# Minibinder design against a SET domain lysine methyltransferase

Target, a SET domain-containing protein-lysine N-methyltransferase from a Gammaproteobacteria bacterium: MLPPRFRSGRHPMARSHPGVSVRKAQYGKGLFATRRFRKGQQIGEISGRIIHDPDYGSDYCIEMGPGGSMEPSAPWRYLNHACEPNCQLFSLHDDDDCPPEDRTIVLEAIRNVQPDAQLTIDYEWSAENAIPCGCGGPNCRGWVVAADELHLIEP

Starting minibinder, 69 residues: QMGPRAKKVTEEEYEELFKIGVEKAKIMSEKELREFFYRYLEERGYSGAVAEVQFKRFLRDYKEYLASQ

This is the structural model for those sequences.
Amino acid sequence: MLPPRFRSGRHPMARSHPGVSVRKAQYGKGLFATRRFRKGQQIGEISGRIIHDPDYGSDYCIEMGPGGSMEPSAPWRYLNHACEPNCQLFSLHDDDDCPPEDRTIVLEAIRNVQPDAQLTIDYEWSAENAIPCGCGGPNCRGWVVAADELHLIEP
Amino acid sequence: QMGPRAKKVTEEEYEELFKIGVEKAKIMSEKELREFFYRYLEERGYSGAVAEVQFKRFLRDYKEYLASQ
């Protein structure tokens, strides 16, 4: 007879951010899928604090177009870079005259994602802000940098 | 300031798509035109959600375009 049912594996935090959880990753924390996502599925709408000051110095703010940027809140602030990511950020707003507070940015799977996979995006940083990349993928560019600017680092 | 970027259809990209859409609208149903917008934008790395937003944008702009002829 198998042992009786154990209460384990319950994750009440999933109710707050369904389908994702923050966990330890190789270099700090990362964002992980807690269910399957198919290519094209929205994982979530990005939340955070809108920053209007063009001189604000955070390297991790999401570009929102004219008039502002967003400093992402948990869990989205834990999205890590990969040179071949499984997700991408998309802007769903069609009009840059709209205030930044009304603009919508979503995280979407760009390939199939299995449960427990780390969710990653390509940060697409400029060459002048590039840092060495530790993503470990087979086609890693060696740098956290936009692919079309890699040549500016490695002549 | 540098951070992650959300992929967004640029004004230049939309202007080109609008011109194409005007010509397609002469010969396509609304359903066919929507399918064309999805294919066009997905081939260029945009999601279906982005394509839906841009198609609805096109319908609004096309109505105004026709009114101005």

The site spans target strands carrying E63, Q88–S91 and E108, along with nearby loops, including the acidic stretch D94–D97. The binder's N-terminal loop runs along these strands, making backbone hydrogen bonds to target E63, L89 and S91, while its third helix lies against target F90, L92 and D94.

All structures and binding effects here are computed, and none is measured. Each step mutates the template, meaning the best binder so far, and is compared with it.

## 1. M2Q and S47E

Binder M2 rests on target W125, S126 and N129, while binder S47 touches target F90 and hydrogen-bonds to E108. Our model suggests that M2Q with S47E hinders recognition of the target. No reliable pose emerges. Glutamate may be repelled by target E108, or glutamine may suit the tryptophan less well than methionine does.

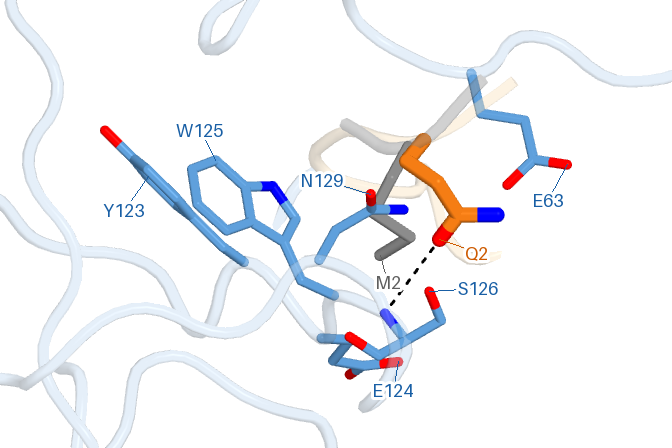
M2Q near target W125, S126 and N129, with the old side chain gray, the new one orange and target residues blue. Dashes in these pictures mark polar contacts in a single prediction; a bond that most other predictions lack is treated as absent in the text.

## 2. Y46I and R57E

Binder Y46 grazes target F90, and binder R57, in helix 3, lies against target D94. The predicted effect on affinity is strongly detrimental. The variant cannot be placed with confidence. A carboxylate facing the acidic loop is a plausible cause, though losing the tyrosine may also matter.

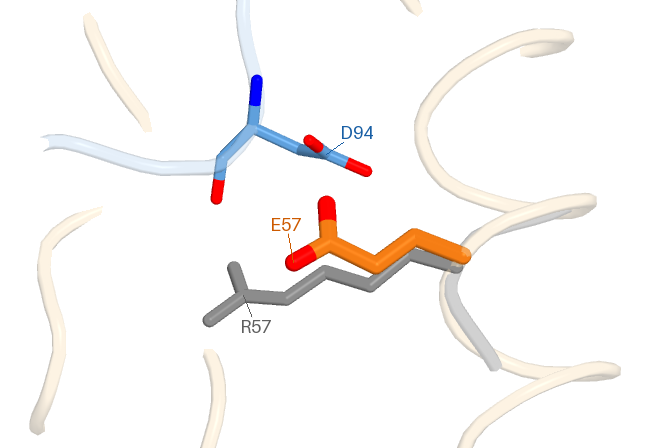
R57E near target D94, with the variant laid onto the template's pose.

## 3. K7L and K8Q

Binder K7 lies on target Q88 and F90 and pairs its backbone with L89 and S91. Binder K8 touches target S91 and H93 and forms a salt bridge with D96. Relative to the template, the pair weakens the predicted association. The pose is uncertain, and removing positive charge near an acidic surface is one possible reason.

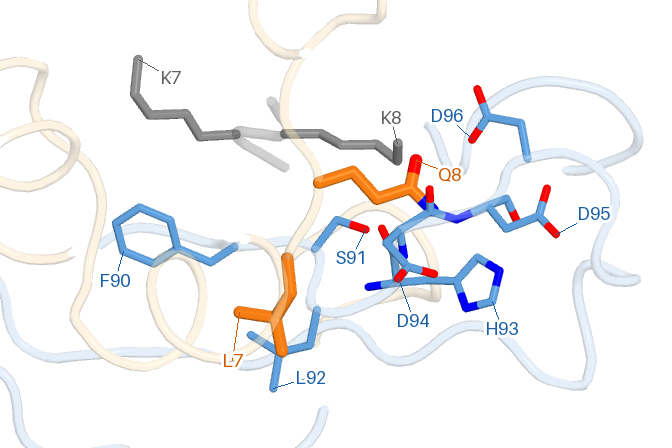
K7L and K8Q near target F90, S91, H93 and D96, with the variant laid onto the template's pose.

## 4. P4Y and S47D

Binder P4 sits against target I121 and Y123, with a backbone hydrogen bond to E63; binder S47 contacts target F90 and E108. Our model suggests that these mutations greatly hinder recognition. There is no dependable pose. The tyrosine ring may be too broad for the space, or aspartate may repel target E108.

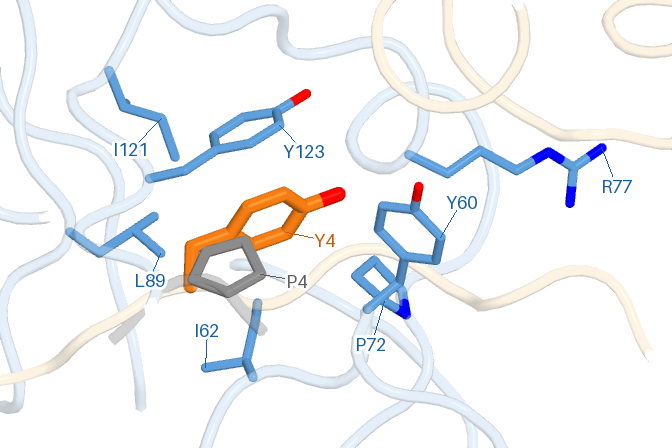
P4Y among target Y60, I62, I121 and Y123.

## 5. A49F

Binder A49, in helix 3, touches target L92. The expected effect of A49F on affinity is detrimental. The model finds no convincing arrangement, which suggests that a large ring crowds this spot even with a hydrophobic neighbor available.

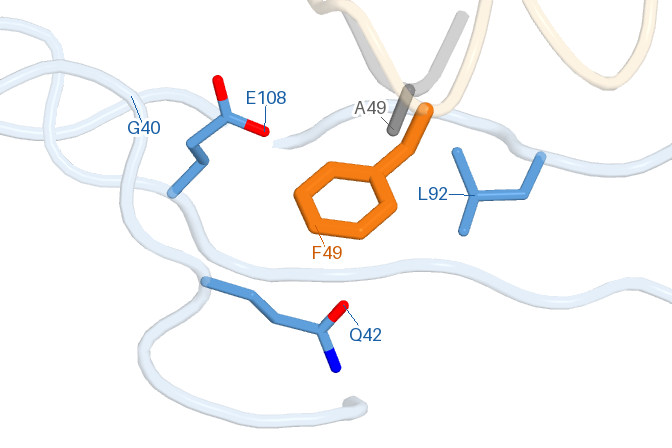
A49F near target L92 and E108.

## 6. Q1N and V53L

Binder Q1 hydrogen-bonds to the backbone of target S58, and binder V53 nestles against target L92 and D94. The modelled association is weaker than the template's. With the pose unresolved, either a shorter reach at position 1 or extra bulk at 53 could be responsible.

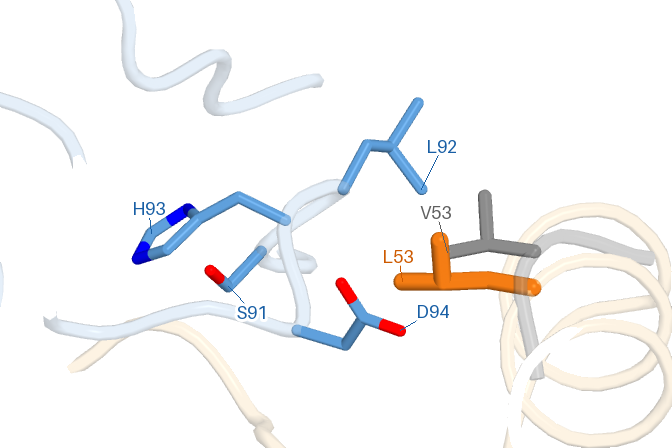
V53L beside target L92, H93 and D94.

## 7. P4K

Binder P4 contacts target I121, Y123 and the backbone of E63. Our model suggests that P4K enhances recognition, and it becomes the template.

Lysine keeps those contacts, extends to target Y60 and I62, and adds a backbone hydrogen bond with C61. Binder R5 now pairs its backbone with target Y123. The gain probably comes from a slender chain that fits among hydrophobic residues, together with a backbone NH that proline lacks.

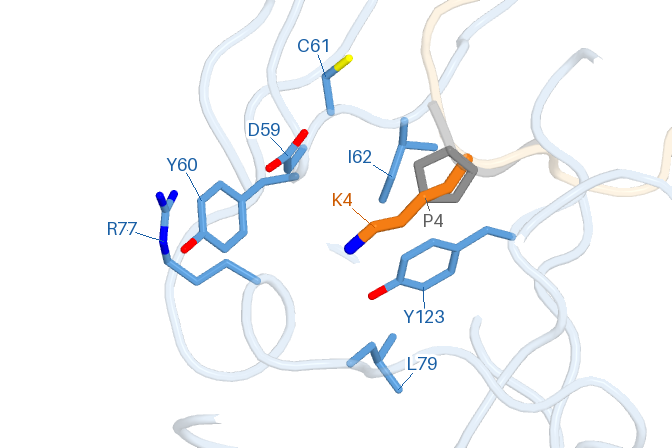
P4K among target Y60, C61, I62, L79 and Y123.

## 8. Y46I and R60Y

Binder Y46 only brushes target F90, whereas binder R60 forms a salt bridge with target D94. The computed effect on affinity is strongly detrimental. No trustworthy pose remains. Tyrosine cannot replace the charge pair, but Y46I also appears in step 2 and could contribute to both losses.

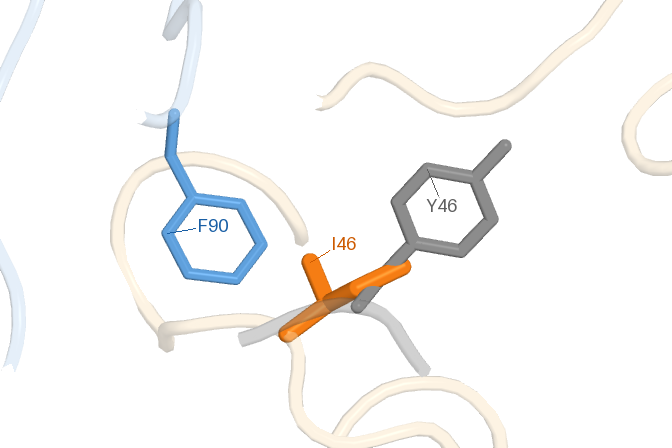
Y46I near target F90.

## 9. R5K and K8Y

Binder R5 forms a salt bridge with target E63 and contacts Y123 and E124. Binder K8 touches target S91, H93 and D96. Together the mutations strengthen the predicted association, and both enter the template.

K5 preserves the arginine's contacts. Y8 gives up the salt bridge and spreads over target M64, G65, P66 and H93. Binder A6 gains a backbone bond with target E63, and binder E11 with target D96, although binder S47 loses its bond to target E108. The ring's packing may explain the gain, but neither mutation is tested alone.

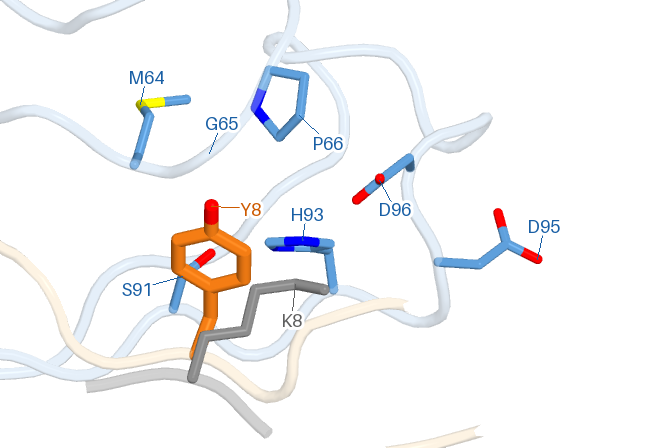
K8Y near target M64, G65, P66, H93 and D96.

## 10. E11R

Binder E11, in helix 1, touches target D95 and D96 and hydrogen-bonds to the D96 backbone, despite their like charges. Our model suggests that E11R severely hinders recognition.

The pose shifts, leaving arginine only skimming target D94 and D95. Binder K4 loses target Y60 and L79, and binder Y8 loses target M64. In this template, the seemingly complementary charge yields no salt bridge and appears to unsettle the N-terminal loop.

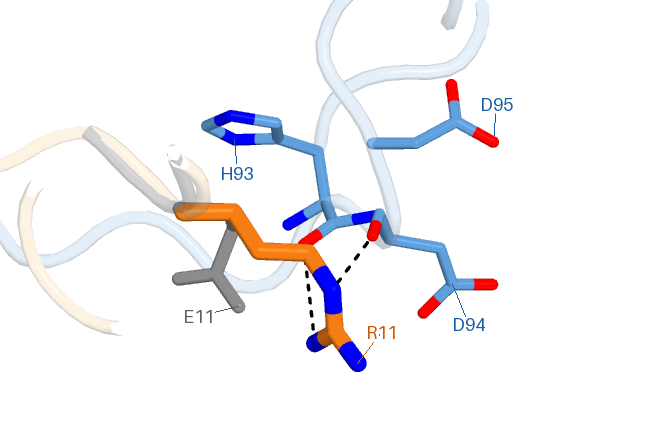
E11R near target H93, D94 and D95, with the old binder laid onto the new pose.

## 11. S47Y

Binder S47 now contacts only target F90. The predicted effect of S47Y on affinity is detrimental. Tyrosine reaches instead to target K39, G40 and I110, while binder Q54 loses its hydrogen bonds to the backbone of target H93 and D94. The bulkier residue may pry helix 3 away from that loop.

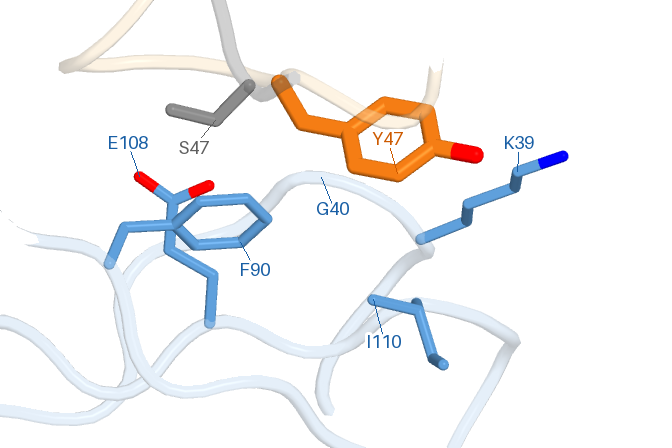
S47Y near target K39, G40, F90 and I110.

## 12. K4Q and Y8K

Binder K4 lies among target Y60, I62, I121 and Y123 and hydrogen-bonds to the L79 backbone; binder Y8 covers target M64–P66 and H93. Relative to the template, the computed association is much weaker.

Q4 retains the backbone pairing but bonds to target D59 and Y60 in place of L79. K8 recovers the salt bridge with target D96 and leaves M64–P66. Losing lysine's reach, tyrosine's packing or both could account for the drop.

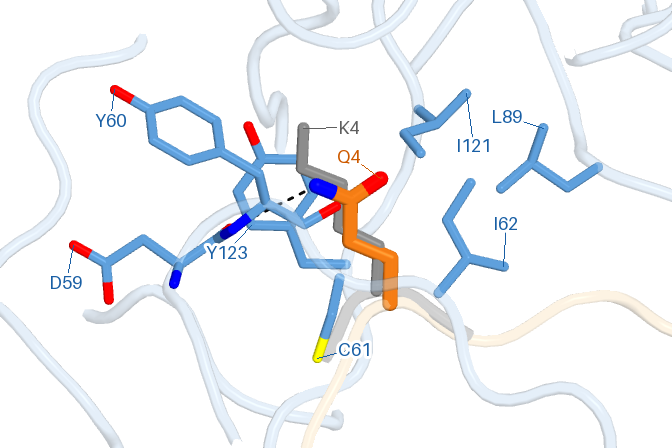
K4Q among target D59, Y60, I62 and Y123.

## 13. G3K and Y46R

Binder G3 passes lightly over target C61, E63, Y123 and W125, and binder Y46 is at the edge of target F90. Our model suggests that the pair greatly hinders recognition. It gives no credible pose. Position 3 may have little room, or Y46 may support the binder's own fold.

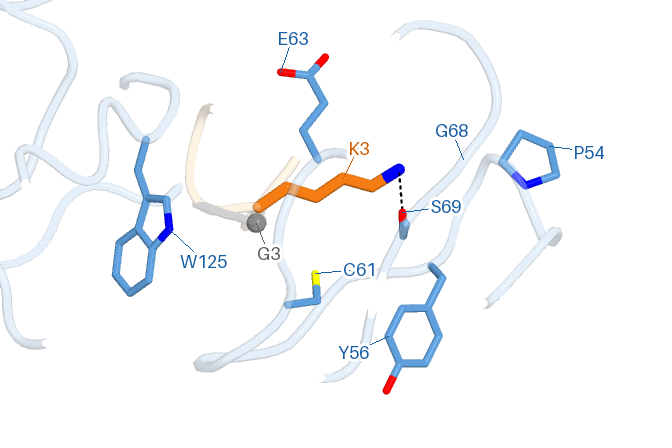
G3K near target C61, E63 and W125.

## 14. K4P and Y8K

Binder K4 pairs its backbone with target C61 and E63, and binder Y8 rests on target M64–P66 and H93. The expected effect of restoring both starting residues is strongly detrimental to affinity.

Proline loses target C61, I62 and L79, and binder K5 no longer pairs with target Y123. K8 again bridges to target D96. This largely reverses the contacts gained in step 7, consistent with a role for lysine at position 4, though Y8K may share the cost.

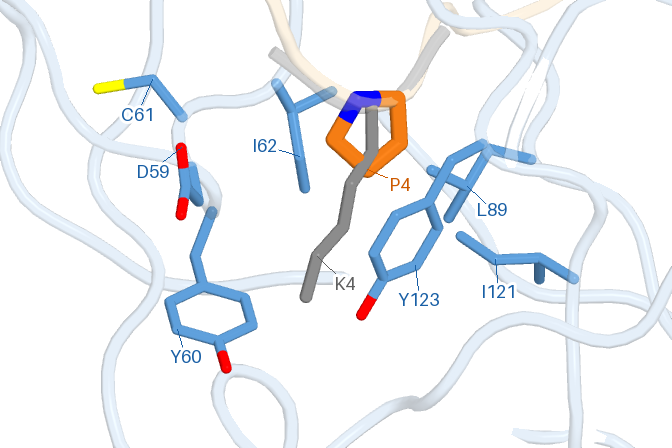
K4P among target Y60, C61, I62 and Y123.

## 15. V53A and Q54E

Binder V53 leans on target L92, and binder Q54 hydrogen-bonds to the backbone of target H93 and D94. The predicted association falls far below the template's.

Both new residues make only faint contact with target H93, and binder R60 loses its salt bridge with target D94. Alanine probably leaves a gap, while glutamate lacks the amide donor and brings negative charge toward the acidic loop.

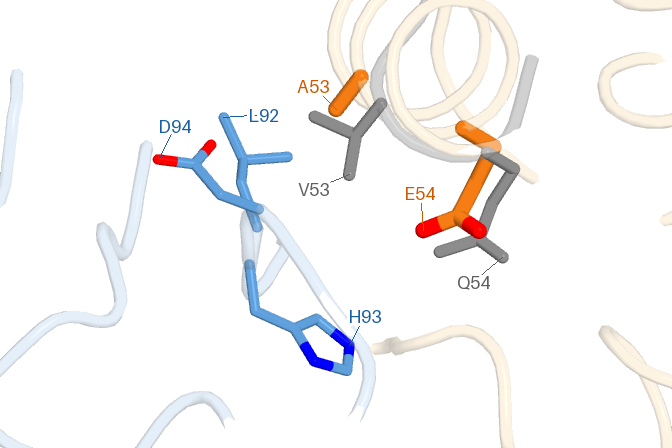
V53A and Q54E near target L92, H93 and D94.

## 16. K31E

Binder K31, in helix 2, has no lasting contact with the target. Our model suggests that K31E leaves recognition about the same, and the template is kept. Glutamate is equally out of contact, which likely explains the tolerance, although binder K7 slips off target Q88.

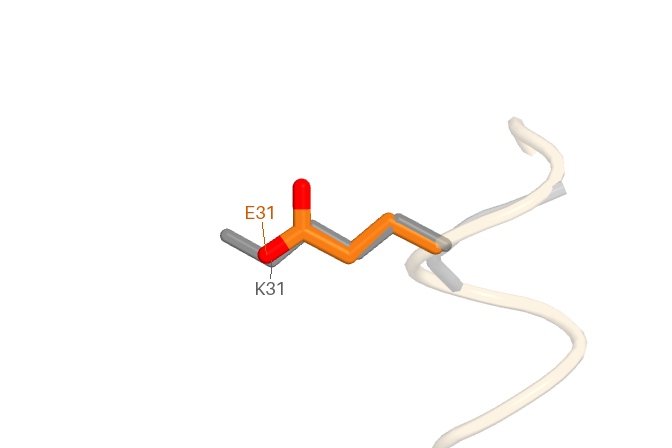
K31E, with no target residue close enough to draw.

## 17. G3H and V53H

Binder G3 lightly touches target C61, E63, Y123 and W125, and binder V53 sits on target L92. The modelled effect on affinity is detrimental.

H3 hydrogen-bonds to target Y56 and W125, and H53 to target H93 and D94. However, binder A6 loses its backbone bond with target E63, binder Y8 leaves target M64, and binder A49 leaves target L92. The rings seem to make their new bonds at the expense of the surrounding fit.

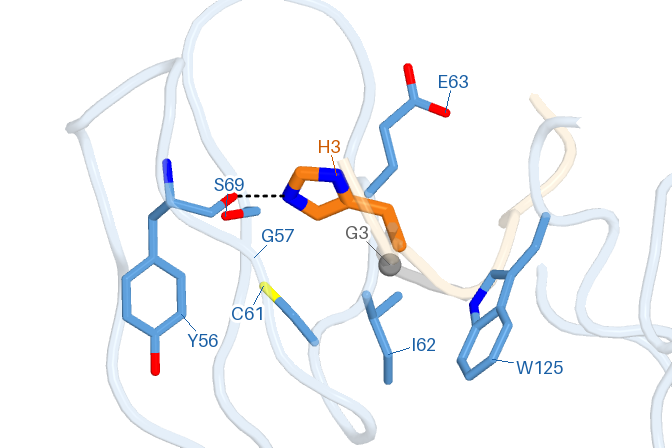
G3H near target Y56, C61, E63 and W125.

## 18. Y8E and E11R

Binder Y8 lies over target M64–P66 and H93, and binder E11 sits close to the like-charged target D96. Relative to the template, the pair strengthens the predicted association, and both are carried forward.

E8 keeps target H93 and forms a salt bridge with R103, while R11 bridges to target D96 and D97. Binder R57 also reaches target D96, and binder V9 bonds to target H93. Binder K4 loses its bond to target L79. Since E11R alone is strongly unfavorable in step 10, its value appears to depend on position 8, where glutamate may position the chain so that arginine meets the aspartates. Y8E is not tested alone.

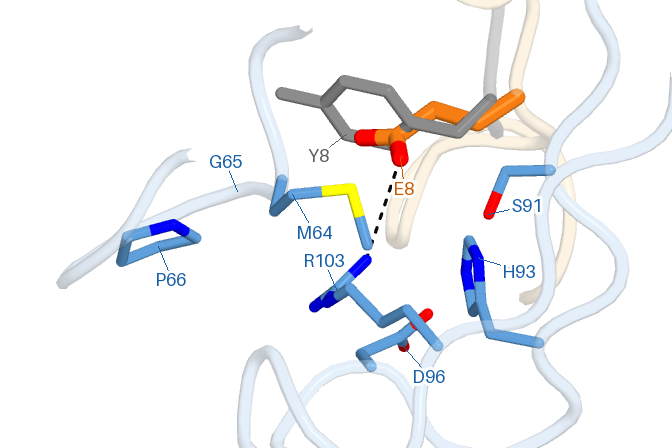
Y8E near target H93, D96 and R103.

## 19. Q1G and K5R

Binder Q1 makes only marginal contact with target E63. Binder K5 forms a salt bridge with that residue, pairs with the target Y123 backbone and touches E124. Our model suggests that these mutations have little effect on recognition, so the template stays.

G1 has no stable contact. R5 keeps the lysine's interactions and adds a bond to the target E124 backbone, while binder M2 loses target W125 and N129 and binder K4 loses target I121. These changes may roughly cancel.

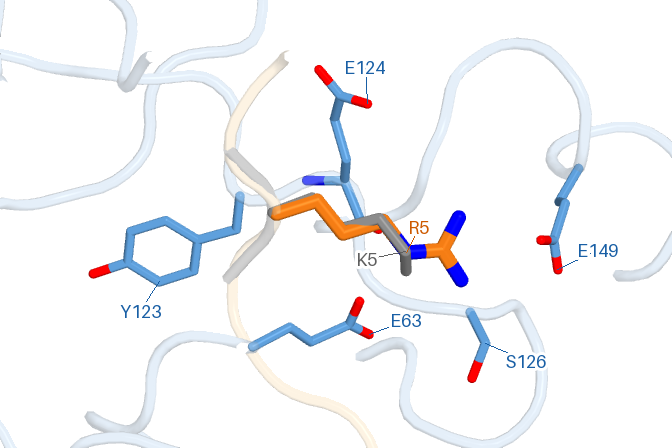
K5R near target E63, Y123 and E124.

## The best design and what the target favors

The best design comes from step 18: QMGKKAKEVTREEYEELFKIGVEKAKIMSEKELREFFYRYLEERGYSGAVAEVQFKRFLRDYKEYLASQ

It differs from the start by P4K, R5K, K8E and E11R. Its predicted binding is far better, and its interface is modelled with confidence.

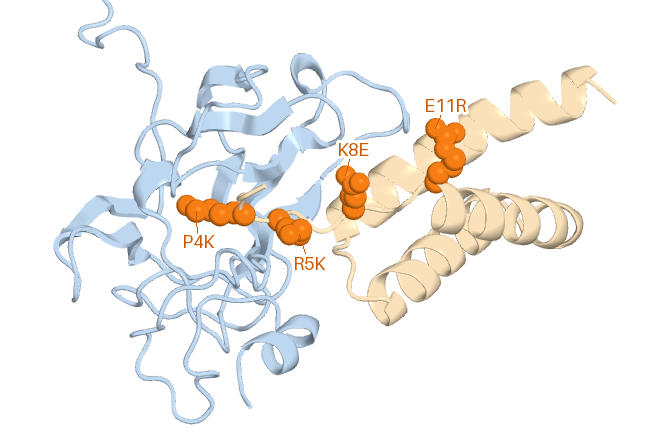
The whole final complex, with the target pale blue, the binder pale orange and side chains that differ from the start as orange spheres.

The predictions favor an N-terminal loop whose backbone pairs with target C61, E63, Y123, L89 and S91. Binder K4 has the clearest support, with its long chain among target Y60, I62, I121 and Y123. Position 5 appears to accept either lysine or arginine opposite target E63, while binder A6 and K7 cover target F90. Binder positions 8 and 11 are best chosen together, with glutamate facing target R103 and arginine facing target D96 and D97.

In and around helix 3, the predictions favor a small residue at binder positions 47 and 49, valines at 50 and 53 against target F90 and L92, an amide at 54, and arginines at 57 and 60 toward the acidic loop.

They disfavor large rings at binder positions 47 and 49, proline at 4, and R11 alongside Y8. Acids at 47, 54 or 57 and replacements of G3 or Y46 also look risky, though that evidence comes only from paired mutations.